# Substitutions in a nanobody directed at a Capnocytophaga phosphatase-domain protein

The target was a tyrosine specific protein phosphatases domain-containing protein from Capnocytophaga.

Target sequence: MKKTLLIYFILFALLPLWSQHKATLIHADANLYKVDSLLYRSEQLVAEDRAIIKNIPIKSIVNLRYFTRSGDKKIFNASDNIKLINHPLLTWRIKAPEIAQTLKIIREHQKQGAVLIHCYHGADRTGIMVAMYRIIYHNWTIEQAKKEMLNGPYGYHSVWKNLEALFTESTVKEVRKHLGMQ

Starting nanobody, numbered sequentially: QVQLVESGGGLVQAGGSLRLSCAASGRTDSIYLMGWFRQAPGKEREFVAAIDWIGGSTYYADSVKGRFTISRDNAKNTVYLQMNSLKPEDTAVYYCAAHTGETDNDGIVNLFDYWGQGTQVTVSS

All structures and binding effects were model predictions, and experiments might show otherwise.

## 1. Mutant H99I+D106Y+I108V

In the binder's CDR3, His99 contacted target Phe67 and Trp92, and Ile108 contacted target Val159 and Trp160. Binder Asp106 formed a salt bridge with target Arg125 and hydrogen bonds with Thr91 and Trp160.

With these substitutions, binding was expected to fall sharply below that of the parent sequence. No reliable complex emerged, possibly because a bulky, neutral tyrosine could not replace the carboxylate.

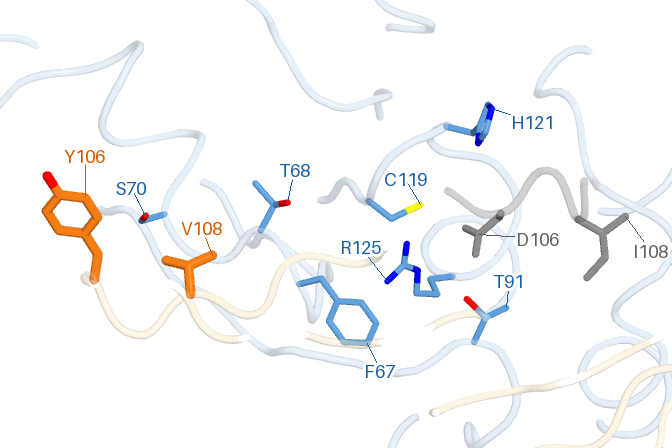
D106Y+I108V overlaid on the parent pose near target Thr91 and Arg125, with old side chains gray, new ones orange and target residues blue. These views use one predicted model apiece and draw its polar contacts as dashes; only those that persist from model to model count as bonds in the text.

## 2. Mutant Y59S+H99R

Binder Tyr59, in CDR2, lay against target Trp92 and Asn162 and hydrogen-bonded to the Trp92 backbone. Binder His99 also touched Trp92.

The predicted effect was a large reduction in binding. The nanobody could not be placed confidently, perhaps because both substitutions removed rings from around that tryptophan.

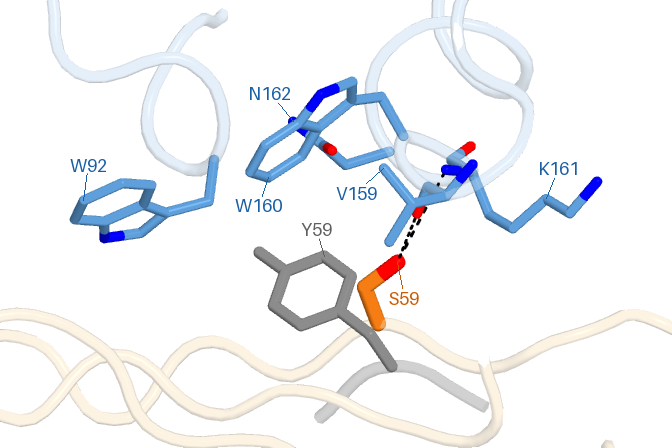
Y59S beside target Trp92, Trp160 and Asn162.

## 3. Mutant N105T+D106L

Binder Asn105 contacted target Tyr120 and hydrogen-bonded to His121, while binder Asp106 paired with target Arg125.

Taken together, the substitutions appeared to disfavor predicted binding strongly, and the pose was uncertain. Leucine could supply neither charge nor side-chain hydrogen bonds, a plausible cause.

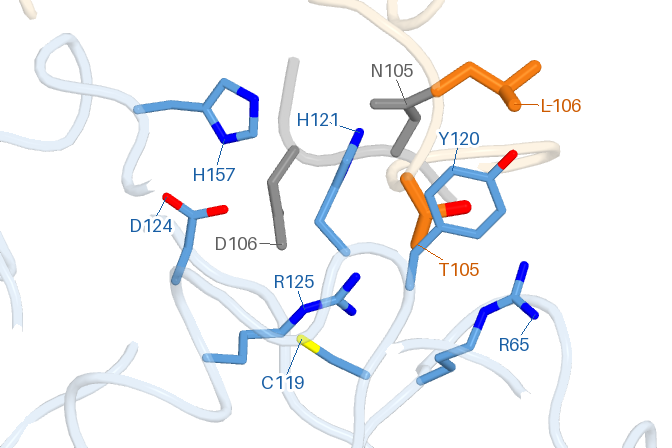
N105T+D106L overlaid on the parent pose near target Tyr120, His121 and Arg125.

## 4. Mutant G55V+T103N

Binder Gly55 (CDR2) only grazed target Arg93, as binder Thr103 (CDR3) did target Phe67.

This mutant won on predicted affinity and became the parent sequence. Both new residues remained peripheral. Binder Asp52 gained a hydrogen bond to target Trp92, while binder Asp104 lost one to the target's Phe67 backbone. These contacts did not clearly explain the gain.

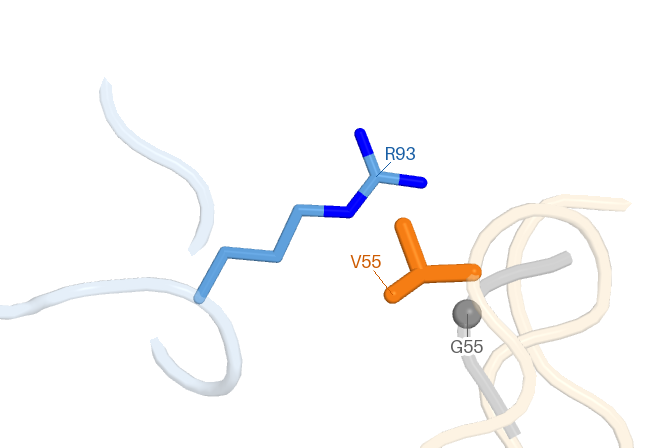
G55V beside target Arg93.

## 5. Mutant D52M+D106Y

Binder Asp52 hydrogen-bonded to target Trp92 and formed a salt bridge with Arg93. Binder Asp106 still engaged target Arg125.

Binding was expected to decrease greatly relative to the parent sequence. No dependable pose was found, consistent with removing the acidic partners of both arginines.

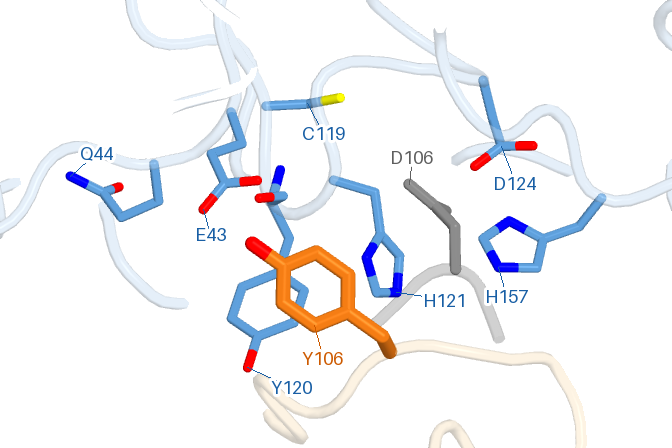
D106Y overlaid on the parent pose near target Cys119, His121 and Asp124.

## 6. Mutant Y32F+G107A

Binder Tyr32, in CDR1, rested against target Tyr66, Phe67, Leu90 and Trp92. Binder Gly107, in CDR3, scarcely reached target His121 and His157.

The modelled effect was improved binding, and both substitutions were carried forward. Binder Phe32 kept only Tyr66 and Phe67, but Ala107 now packed against target His157, and Asp104 regained its hydrogen bond to the Phe67 backbone. The added methyl group may have filled a small gap or steadied the loop.

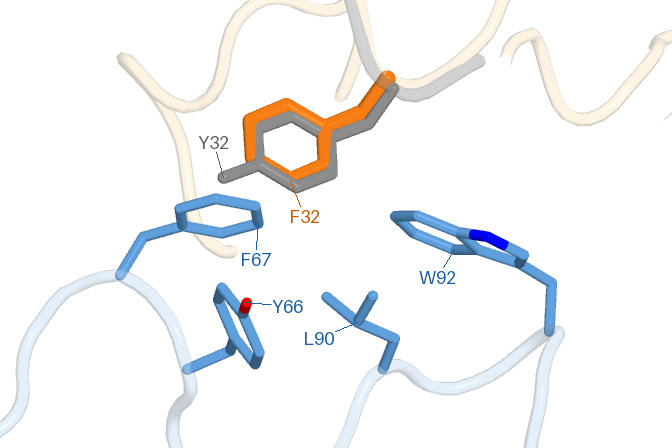
Y32F among target Tyr66, Phe67, Leu90 and Trp92.

## 7. Mutant F32Y+N103T

These reversions replaced binder Phe32, which contacted target Tyr66 and Phe67, and binder Asn103, which brushed Phe67.

The pair appeared neutral for predicted binding, so the parent sequence was retained. Binder Tyr32 recovered target Leu90, while Asp106 lost a backbone hydrogen bond to target His157. Either aromatic residue seemed acceptable at position 32.

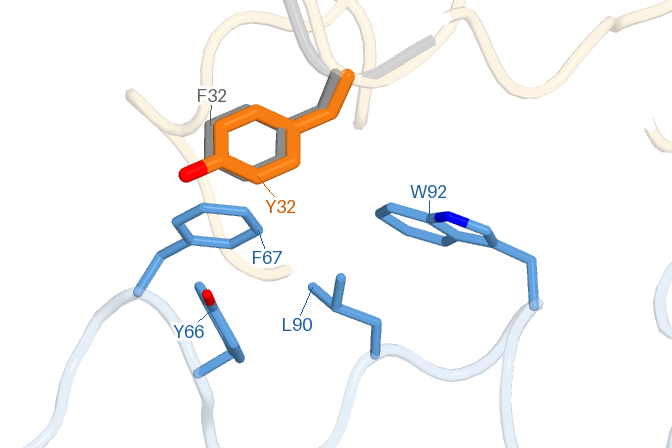
F32Y beside target Tyr66, Phe67 and Leu90.

## 8. Mutant D104A+N105S

Binder Asp104 formed salt bridges with target Arg65 and Arg125 and hydrogen bonds with the backbone of Tyr66 and Phe67. Binder Asn105 contacted target Tyr120 and His121.

The mutant lost heavily to the parent sequence on predicted affinity and had no convincing pose. Alanine probably left a site well suited to an anion unoccupied, although the serine may have contributed.

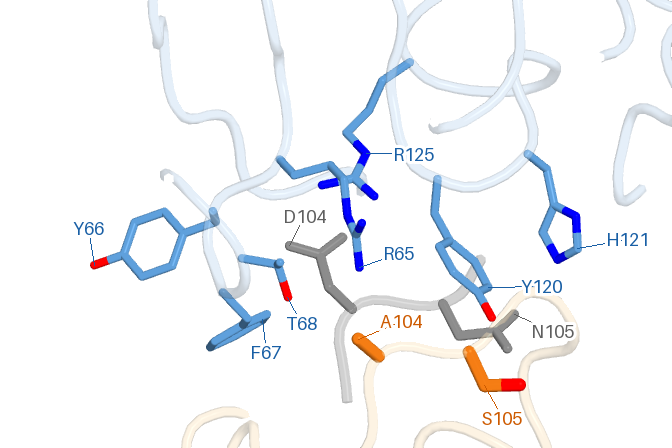
D104A+N105S near target Arg65, His121 and Arg125.

## 9. Mutant F32S+D104N

Binder Phe32 lay against target Tyr66 and Phe67, and binder Asp104 linked target Arg65 and Arg125.

Binding was expected to drop far below that of the parent sequence, and placement was unreliable. Asparagine preserved the shape of aspartate without its charge, while serine removed an aromatic surface. Either loss could have been responsible.

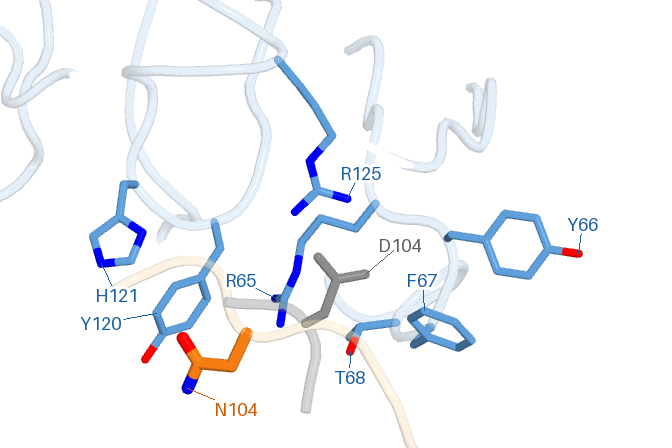
D104N overlaid on the parent pose near target Arg65, Phe67 and Arg125.

## 10. Mutant L33W+I108M+L111F

Binder Leu33 (CDR1) touched target Trp92. In CDR3, Ile108 touched target Val159 and Trp160, and Leu111 touched both tryptophans.

The computed effect was much weaker binding, with no well-defined complex. The replacements were hydrophobic but longer or bulkier, suggesting crowding around the tryptophans.

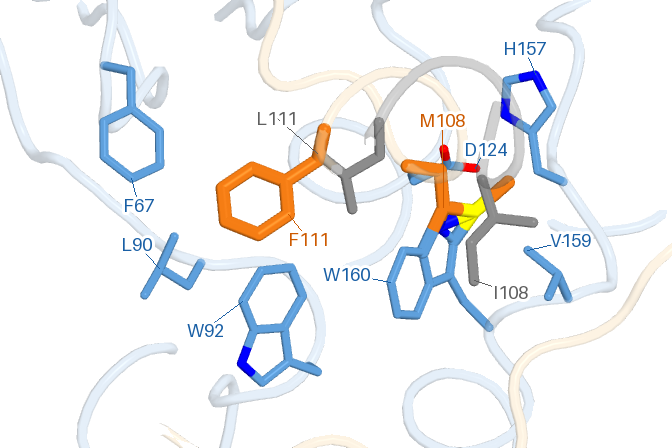
I108M+L111F near target Trp92, Val159 and Trp160.

## 11. Mutant L33F+D106T+L111F

Binder Leu33 and Leu111 both contacted target Trp92, and Leu111 also reached Trp160. Binder Asp106 bonded to target Thr91 and Arg125, despite lying near the like-charged Asp124.

The combination appeared highly unfavorable for predicted binding. Binder Thr106 hydrogen-bonded to target Asp124 but lost Thr91 and Arg125. Both new phenylalanines touched Trp92, yet Phe111 missed Trp160. Binder Phe32, Asp62 and His99 also lost contact with target Tyr66, Lys161 and Trp92, respectively. Relieving the repulsion apparently did not offset these losses.

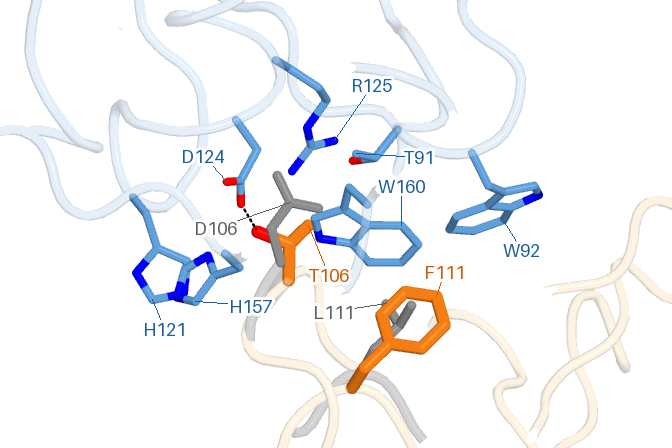
D106T+L111F near target Trp92, Asp124, Arg125 and Trp160.

## 12. Mutant F32Y+V55G+N103T

Binder Phe32 contacted target Tyr66 and Phe67, whereas binder Val55 and Asn103 only skimmed target Arg93 and Phe67, respectively.

The mutant beat the parent sequence on predicted affinity and replaced it. Binder Tyr32 regained target Leu90 and Trp92, Tyr59 reached target Trp160, and Asp104 added a backbone hydrogen bond to target Arg65. Binder Asp52 and Asn105 lost hydrogen bonds to target Trp92 and His121, and Asp62 lost its salt bridge to Lys161. Comparison with mutant 7 pointed to V55G as helpful in this background, though its slight contact did not explain why.

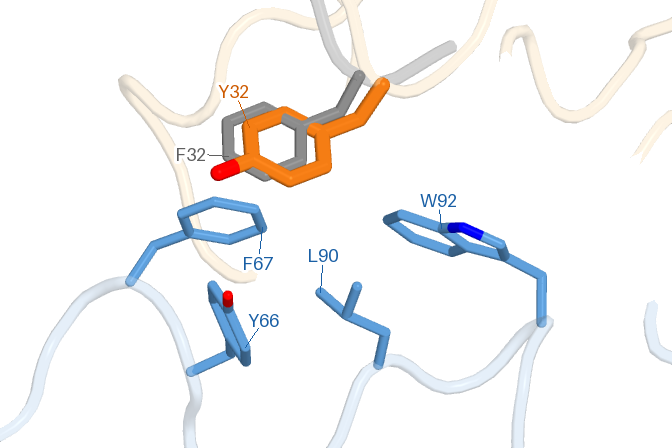
F32Y among target Tyr66, Phe67, Leu90 and Trp92.

## 13. Mutant D52F+D104L

Binder Asp52 paired with target Arg93, and binder Asp104 with target Arg65 and Arg125.

A steep decrease in binding was expected relative to the parent sequence. No credible pose remained, presumably because nonpolar side chains could not complement the arginines.

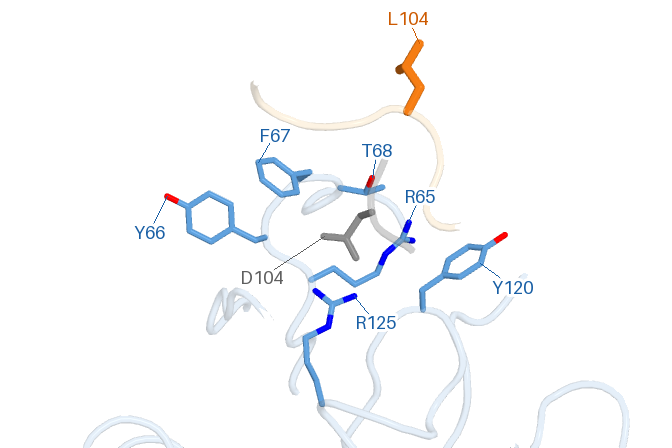
D104L overlaid on the parent pose near target Arg65, Phe67 and Arg125.

## 14. Mutant G101V+T103A

Binder Gly101 and Thr103, both in CDR3, made only glancing contact with target Phe67.

The predicted effect was a severe loss of binding, with an unresolved pose. The original contacts did not account for this, but glycine may have permitted a loop conformation that valine could not adopt.

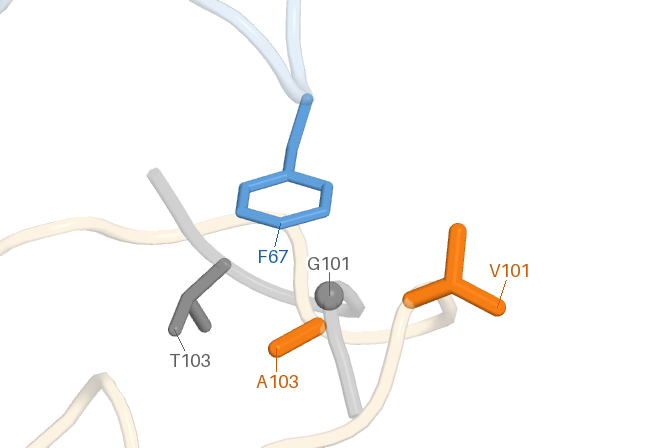
G101V+T103A overlaid on the parent pose beside target Phe67.

## 15. Mutant Y32D+G101A

Binder Tyr32 covered target Tyr66, Phe67, Leu90 and Trp92, while binder Gly101 lay at the edge of Phe67.

Together, the substitutions appeared to disfavor predicted binding markedly, leaving no trustworthy pose. Aspartate was probably ill suited to this hydrophobic patch, and losing glycine may again have strained CDR3.

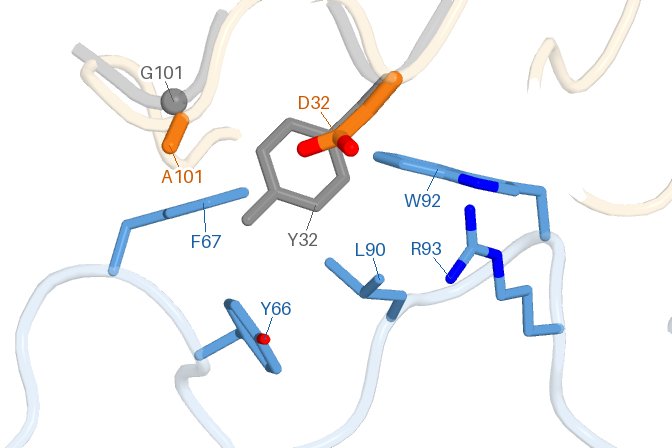
Y32D+G101A near target Tyr66, Phe67, Leu90 and Trp92.

## The best design and the preferences of the target

Mutant 12 was the best design: QVQLVESGGGLVQAGGSLRLSCAASGRTDSIYLMGWFRQAPGKEREFVAAIDWIGGSTYYADSVKGRFTISRDNAKNTVYLQMNSLKPEDTAVYYCAAHTGETDNDAIVNLFDYWGQGTQVTVSS

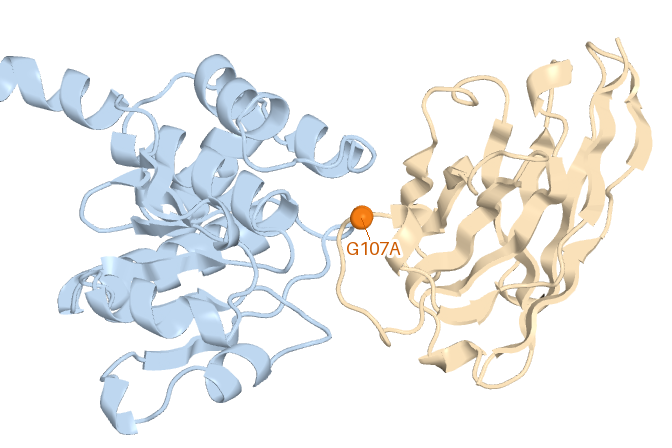
The final complex, with the target pale blue, the binder pale orange and the side chain differing from the start as orange spheres.

Its interface was confidently modelled, and its predicted binding was far better than that of the starting nanobody. The reversions left G107A as the only difference, isolating the benefit of that substitution. The other preferences rested on combined substitutions and were less certain.

The predictions favored a binder with Asp104 and Asp106 facing target Arg65 and Arg125, Asp52 facing target Arg93, and a small Ala107 against target His157. Around this polar core, they favored an aromatic residue at binder position 32 against target Tyr66 and Phe67, with binder Tyr59 and His99 against Trp92. Aliphatic residues of the original size, binder Leu33, Ile108 and Leu111, suited the surface formed by target Trp92, Val159 and Trp160. The changes to avoid, according to the predictions, were neutralizing these aspartates, removing those rings, enlarging the aliphatic side chains and replacing binder Gly101.